The starting design is an 86-residue minibinder that lays two helices against its target, a protein-disulfide reductase from Pentapetalae.

Starting design: PPPPPSEEDFEIEMMLRLYELVEYFERRAQREIEEEAENEDGAAAAAALAAMTERIRSLRRRLRRIFRRNASRFRRYLRRQRRRSQ

Target: MANVEVDCDSHDLISLLSFEERDFLVRNNGDQLKISNLSGKTVGLYFSGSWCGPCCHFTPTLVEVYEELLPKGDFEVVFISSDINDESFNGYFAKMPWLAVPFTDSETQKRLKNLFKVRGIPHLVILDPNGKVLTNDGKSSAATLESCLRLEFFG

Computed backbone of the complex, before any changes:
């Protein structure tokens, strides 16, 4: 008997990102992309908002990383907005080359924040191609940063 | 209970998350290079992947420069995290 090993802690992207009849995400030009097109990609769930100063500082850096990784074709970002109105959402999203949960779907935005225990923004959750959350796995963020700061200086 | 993270803590943790993401892509790309190199037909694919991997390494170096420019903020963050874990 062959056991197909299903990783039960994997998140299904369609279940995560859809709501009722909506099975698509949006680009900032209004284009709709089916959530199924994310299958097999590494996906960043980016929790952010235009009113958040640190978010506005961080977003250009995420854009740079996204654009450098884009030719590989297997990395996508989905913006989960905390903006309070459609105008603010659209103005901020205009700076982002990736996808978003439609602003009108506040239920999905709320559900995702609760599921991933988002206590503040900016926040980024990375799902690998199997839908599993990428974690620091015993390496604290402090340990990573300390290693980066210790690098010897070369000209 | 430990004090809640500050707004600056969220920003620093976000930068670290981004660095970890780029490291993940680098490791994955290196593994793909090694797998393609094991195929007799894979030399051209492995060469293309190696060029892509070098672009990812360059990106990681750019992120490290951001960390170094902000080193005092990040060292204060490290001290805050140590107090919280005691």
């Amino acid at each position: 008997m062959a056991n197909v090993e299903v990783d039960c802690d994997s998140h299904d992207l369609i279940s995560l990102l859809s709501f009722e009849e909506r099975d698509f995400l949006v680009r900032n030009n209004g284009d709709q992309l089916k959530i199924s097109n994310l299958s097999g990609k590494t996906v960043g769930l980016y929790f952010s908002g235009s009113w958040c100063g640190p978010c506005c500082h961080f977003t250009p850096t995420l854009v740079e990383v996204y654009e450098e990784l884009l030719p590989k074709g297997d990395f996508e970002v989905v913006f989960i907005s905390s903006d309070i109105n459609d105008e603010s959402f659209n103005g901020y999203f205009a700076k982002m080359p990736w996808l978003a949960v439609p602003f009108t779907d506040s239920e999905t935005q709320k559900r995702l924040k609760n599921l991933f225990k988002v206590r503040g923004i900016p926040h980024l959750v990375i799902l690998d191609p199997n839908g599993k959350v990428l974690t620091n796995d015993g390496k604290s963020s402090a340990a990573t940063l300390e290693s980066c700061l210790r690098l010897e200086f070369f000209g | 209970p430990p004090p809640p993270p500050s707004e600056e803590d969220f920003e620093i943790e976000m930068m670290l998350r981004l660095y970890e993401l780029v490291e993940y892509f680098e490791r994955r790309a290196q593994r793909e290079i090694e797998e393609e190199a094991e195929n007799e037909d894979g030399a051209a694919a492995a060469a293309a992947l190696a060029a892509m991997t070098e672009r990812i390494r360059s990106l990681r170096r750019r992120l490290r420069r951001i960390f170094r420019r902000n080193a005092s903020r990040f060292r204060r963050y490290l001290r805050r995290q140590r107090r919280r874990s005691q």

On the binder's first helix, Met14, Leu18, Leu21 and Phe25 cover a hydrophobic target surface that includes Phe58, Val65, Phe75 and Leu124. The second helix pairs arginines with the target's Glu64 and Glu68, and gathers nonpolar side chains around its Leu145. All structures and binding outcomes here are computed, and none has been measured.

Q: What happens with lysine in place of Arg55, on the binder's second helix?

A: The mutant ranks about the same. Arginine forms a salt bridge with the target's Glu68, which lysine only grazes, so that bridge seems dispensable. The parent sequence, meaning the best design so far, stays as it is.

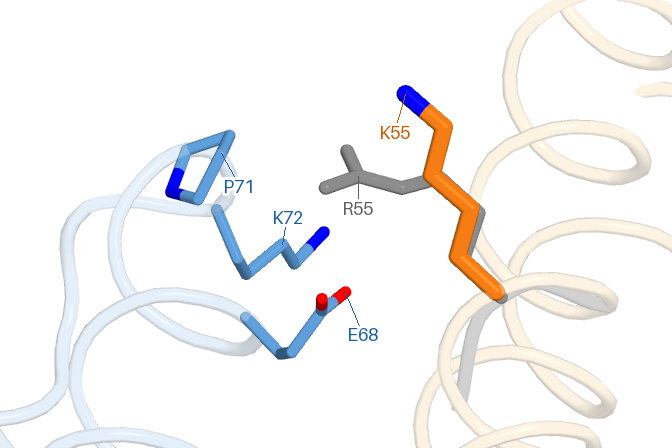
Lysine in place of Arg55, with the old side chain gray, the new one orange, and target residues Glu68, Pro71 and Lys72 blue. Throughout, dashed lines are the polar contacts of just the one model drawn; the description keeps to bonds found in a majority of the models.

Q: What about arginine in place of Met52, on the same helix?

A: The modelled interface improves. Methionine rests against the target's Lys72. Arginine keeps that contact, adding a salt bridge to Asp74 and a hydrogen bond to the Leu69 backbone. Its long stem and charged tip appear to suit this polar rim, and the edit joins the parent sequence.

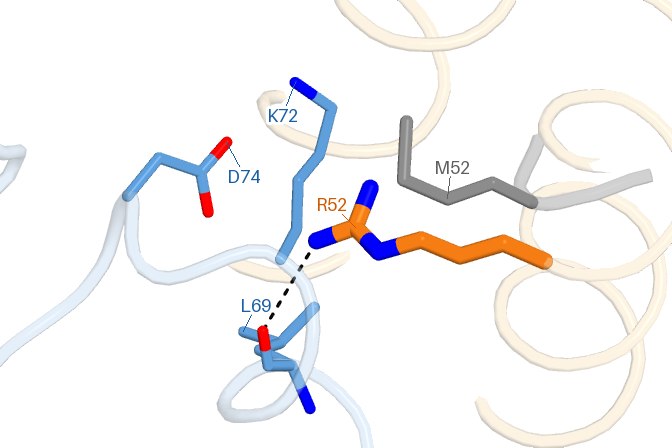
Arginine in place of Met52, beside target residues Leu69, Lys72 and Asp74.

Q: How does phenylalanine in place of Leu18, on the first helix, fare?

A: It ranks lower and is dropped. Leucine sits against the target's Phe58, Thr61 and Val65. The ring reaches Leu62 and Leu124 but gives up Val65, suggesting that shape matters more here than hydrophobic bulk.

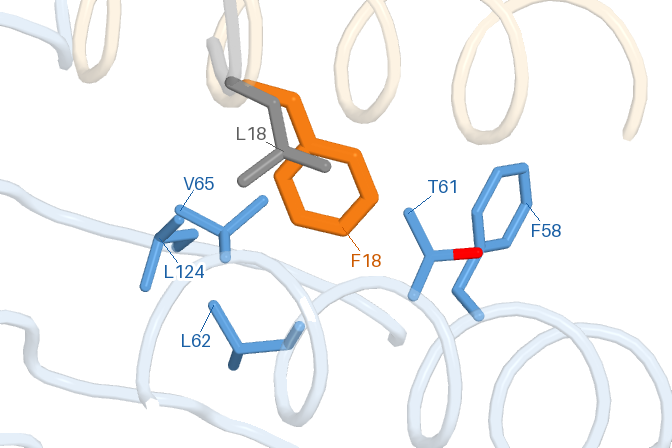
Phenylalanine in place of Leu18, among target residues Phe58, Thr61, Leu62, Val65 and Leu124.

Q: What follows from glycine in place of Met15 together with leucine in place of Arg17?

A: The modelled interface deteriorates, and neither edit is kept. Glycine loses methionine's contact with the target's Phe58, while leucine cannot make arginine's hydrogen bond to the target's Thr135 backbone. Glycine also tends to destabilize helices, but either edit could be responsible.

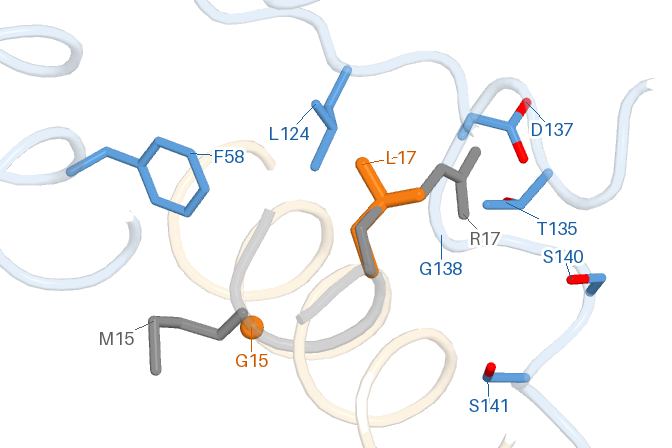
Glycine in place of Met15 and leucine in place of Arg17, with target residues including Phe58, Leu124 and Thr135.

Q: What does threonine in place of Ile12 do?

A: The ranking hardly moves, and the parent sequence stands. Neither side chain makes lasting contact with the target from this spot on the first helix, which probably explains the tolerance.

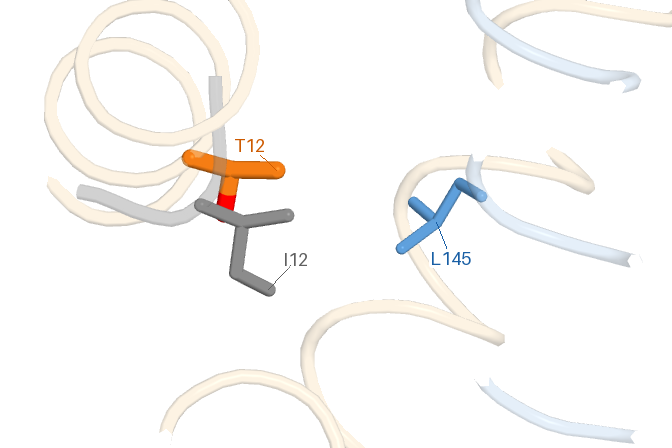
Threonine in place of Ile12, shown with the target's Leu145.

Q: How about isoleucine in place of Glu11 along with aspartate in place of Leu59?

A: This mutant ranks roughly level and is not adopted. Isoleucine keeps contact with the target's Pro54 and adds His57. Aspartate meets the target's Leu69, whereas leucine lay on Val65 and Glu68. The binder also shifts on the target, so a similar rank can conceal a different arrangement.

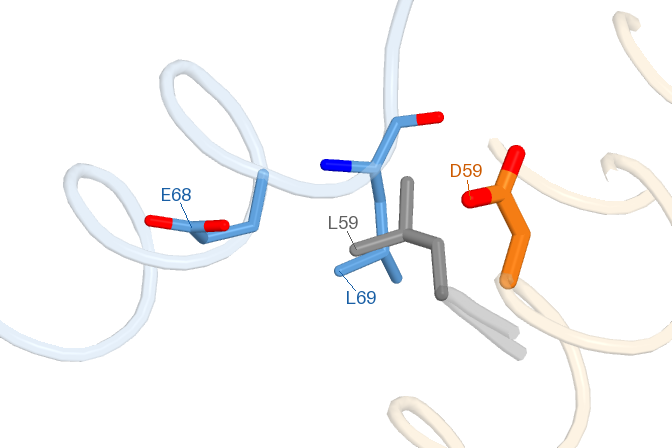
Aspartate in place of Leu59 near the target's Glu68 and Leu69, with the old binder overlaid on the new pose.

Q: What comes of tyrosine in place of Leu16, on the first helix?

A: The mutant ranks higher and becomes the parent sequence. Leucine touches the target's Leu145. Tyrosine also spreads across Ser141, Thr144 and Cys148, and hydrogen-bonds to Asn136. A ring tipped with a hydroxyl plausibly suits this partly polar patch.

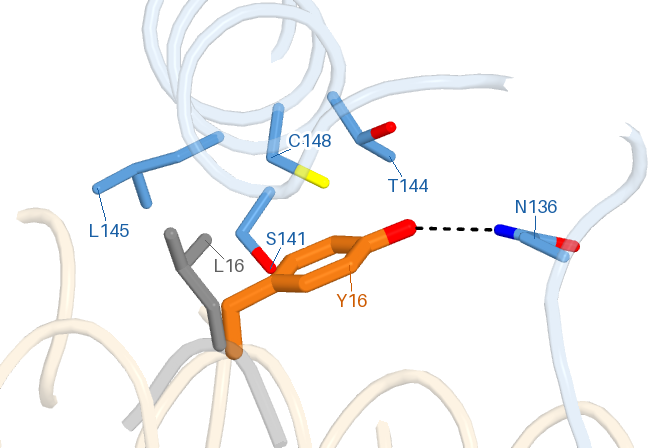
Tyrosine in place of Leu16, with target residues Asn136, Ser141, Thr144, Leu145 and Cys148.

Q: Where does methionine in place of Leu18 land?

A: It ranks lower, so leucine stays. In this parent sequence, leucine contacts the target's Phe58, Thr61, Leu62 and Val65, and methionine loses Leu62 and Val65. Phenylalanine also loses Val65, so leucine's compact, branched shape may fit better than either.

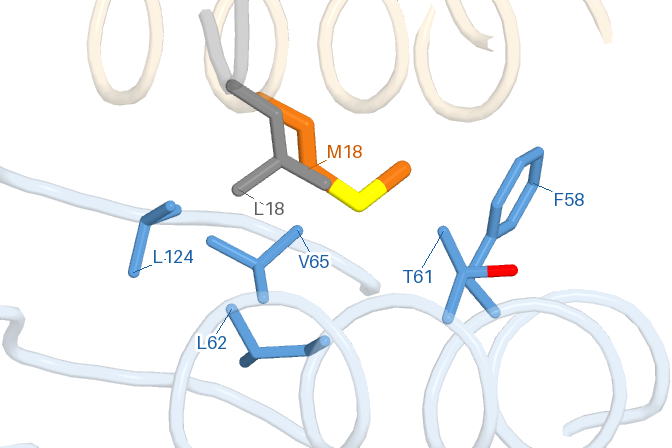
Methionine in place of Leu18, among target residues Phe58, Thr61, Leu62, Val65 and Leu124.

Q: What is the effect of serine in place of Arg75, on the second helix?

A: The rank is essentially unchanged, and the edit is left behind. Arginine leans on the target's Phe153, while the short serine finds no stable partner. That contact apparently contributes little.

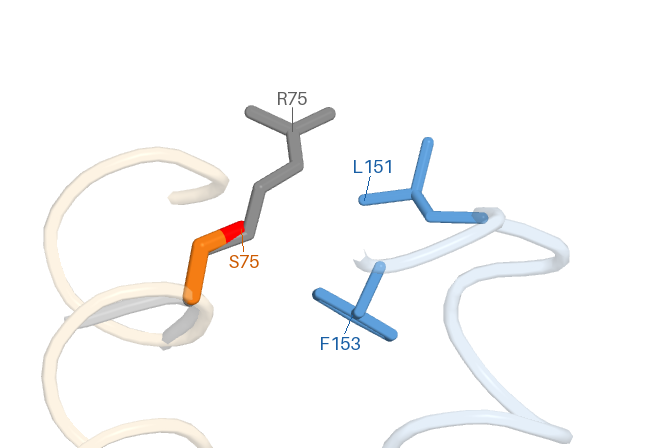
Serine in place of Arg75, near target residues Leu151 and Phe153.

Q: What happens with histidine in place of Glu20 plus arginine in place of Ser85?

A: The modelled interface improves, and both edits enter the parent sequence. Glutamate hydrogen-bonds to the target's Asn136, whereas histidine nestles against Asn136, Lys139 and Thr144 and hydrogen-bonds to Thr144. Nearby, the binder's Glu23 and Arg27 gain salt bridges to the target's Lys139 and Asp137, respectively. Position 85 has no lasting contact before or after, making histidine the likelier cause, though neither edit is tested alone.

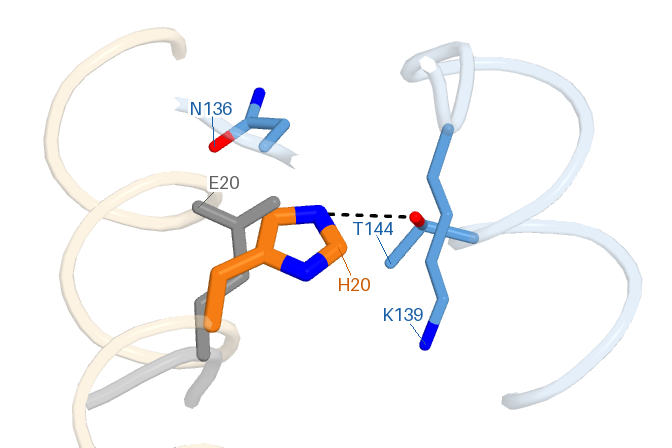
Histidine in place of Glu20, beside target residues Asn136, Lys139 and Thr144.

Q: How does phenylalanine in place of Leu78, late in the second helix, compare?

A: It ranks lower and is set aside. Leucine fits against the target's Ser141, Ala142 and Leu145. Phenylalanine loses Ser141, and the binder's Arg64 loses its hydrogen bond to the target's Ser147 backbone. The larger ring may disturb how the helices meet.

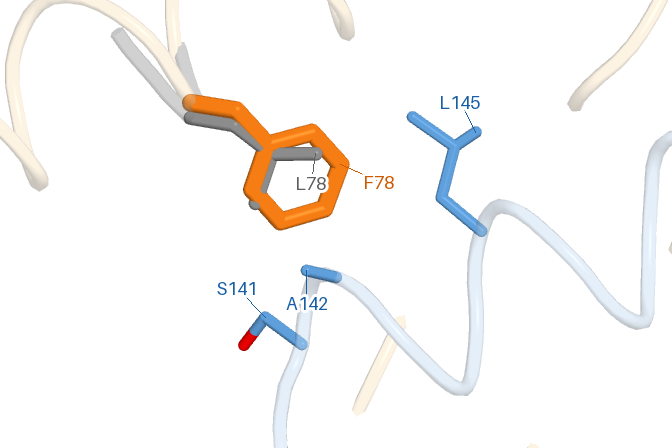
Phenylalanine in place of Leu78, with target residues Ser141, Ala142 and Leu145.

Q: And leucine in place of Arg75?

A: The modelled interface deteriorates, so arginine remains. Here arginine only brushes the target's Leu145 and Leu149, while leucine settles against Glu146, Leu149 and Phe154. However, the binder's Tyr16 and Tyr19 both lose the target's Thr144. Since serine is tolerated in an earlier parent sequence, the cost may come from leucine's new packing drawing the binder away from other contacts.

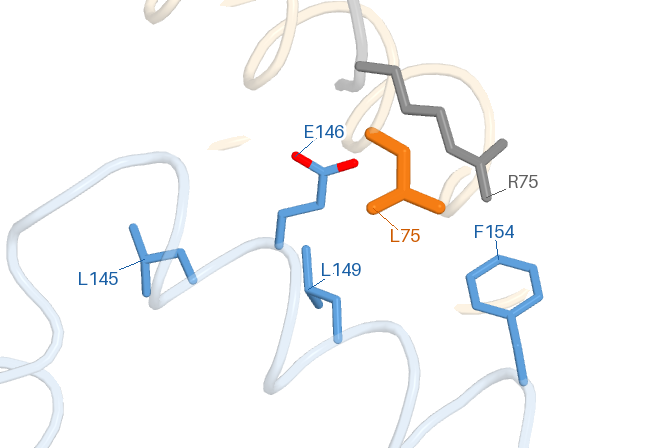
Leucine in place of Arg75, with target residues Leu145, Glu146, Leu149 and Phe154.

Q: What results from phenylalanine in place of Met15 and methionine in place of Phe67?

A: The pair ranks lower and is discarded. Position 15 still touches the target's Phe58 and Thr61, but position 67 leaves Leu145 and Cys148 and merely skims Glu152. The salt bridge from the binder's Glu23 also disappears. Lost aromatic packing is a plausible cause, though the edits cannot be separated.

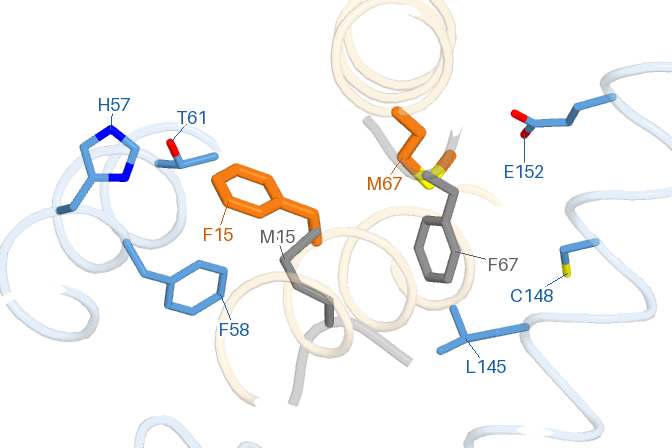
Phenylalanine in place of Met15 and methionine in place of Phe67, with target residues including Phe58, Thr61, Leu145 and Cys148.

Q: What if leucine in place of Arg75 accompanies phenylalanine in place of Leu78?

A: The mutant ranks far lower, and the parent sequence holds. Leucine contacts the target's Leu149, while phenylalanine trades Ser141 and Leu145 for Glu146. The binder's His20 also loses the target's Asn136 and Lys139 and its hydrogen bond to Thr144. Each edit ranks lower alone, and their costs appear to compound.

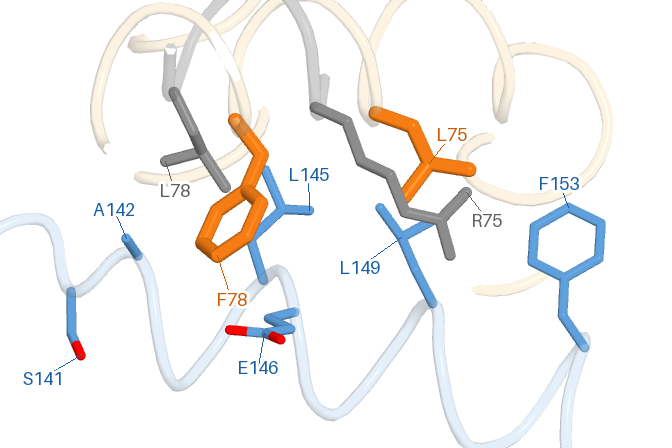
Leucine in place of Arg75 and phenylalanine in place of Leu78, with target residues including Ser141, Leu145, Glu146 and Leu149.

Q: How does methionine in place of Phe67 fare with phenylalanine in place of Leu78?

A: The modelled interface deteriorates, and neither edit carries forward. Methionine keeps the target's Leu145 but loses Cys148, and phenylalanine again loses Ser141. The binder's His20 sheds the same contacts as in the previous mutant. Because the edit at 78 ranks lower by itself, methionine's share is unclear.

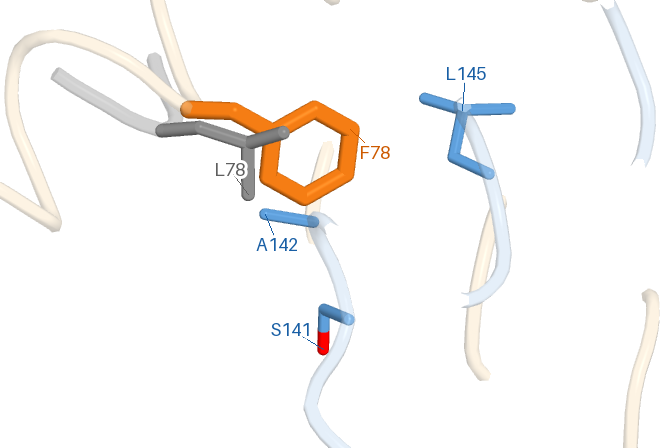
Phenylalanine in place of Leu78, beside target residues Ser141, Ala142 and Leu145.

Q: What about arginine in place of Phe10 combined with leucine in place of Arg75?

A: This mutant ranks far lower and is not kept. Phenylalanine lies along the target loop from Arg119 to Pro122, where arginine retains only Gly120 and Ile121. Leucine scarcely reaches the target's Leu149. The drop exceeds that for leucine alone, suggesting a cost to removing the ring or to placing a positive charge near the target's Arg119.

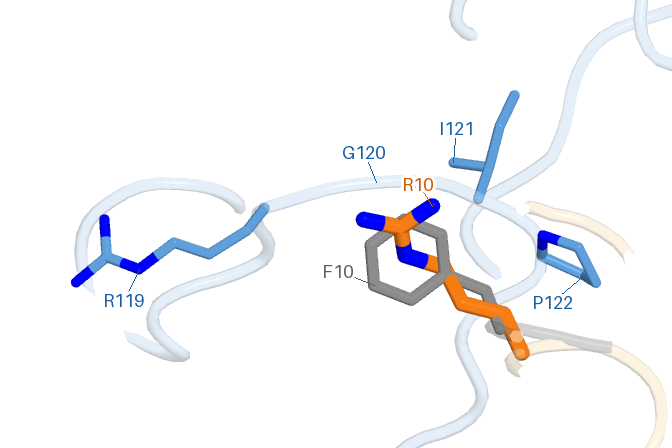
Arginine in place of Phe10, along target residues Arg119, Gly120, Ile121 and Pro122.

The best design overall carries tyrosine in place of Leu16, histidine in place of Glu20, arginine in place of Met52 and arginine in place of Ser85. It ranks far higher than the start, and its interface is predicted with confidence.

Final design: PPPPPSEEDFEIEMMYRLYHLVEYFERRAQREIEEEAENEDGAAAAAALAARTERIRSLRRRLRRIFRRNASRFRRYLRRQRRRRQ

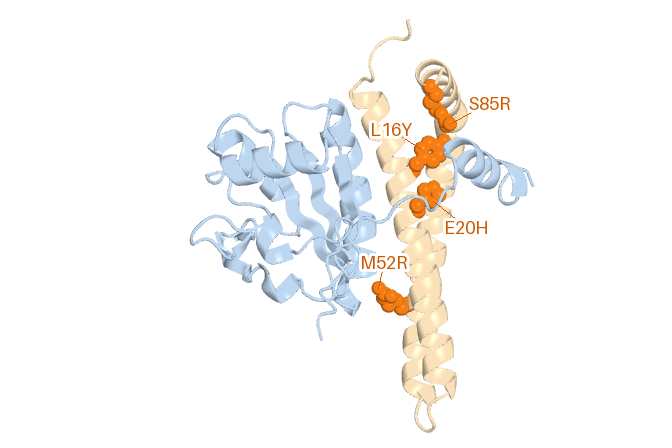
The whole final complex, with the target pale blue, the binder pale orange, and side chains that differ from the start as orange spheres.

Against this target, the predictions favor a hydrophobic center bordered by polar contacts. The binder's Met14, Met15, Leu18, Leu21 and Phe25 form that center, with leucine preferred over phenylalanine or methionine at 18. The binder's Phe10 covers the target loop around Gly120, while its Phe67 and Leu78 meet the target helix bearing Leu145.

At the border, the predictions favor arginine at binder position 52, within reach of the target's Asp74, and tyrosine at 16, against the target's Ser141 and Thr144. Histidine at 20 probably helps by combining packing with a hydrogen bond.

They disfavor phenylalanine at 78 and leucine at 75, especially together. Mutants that remove the rings at 10 or 67, or replace Met15 and Arg17, also rank lower, although that evidence comes from paired edits. New hydrophobic contact is best judged by what the rest of the modelled interface gives up for it.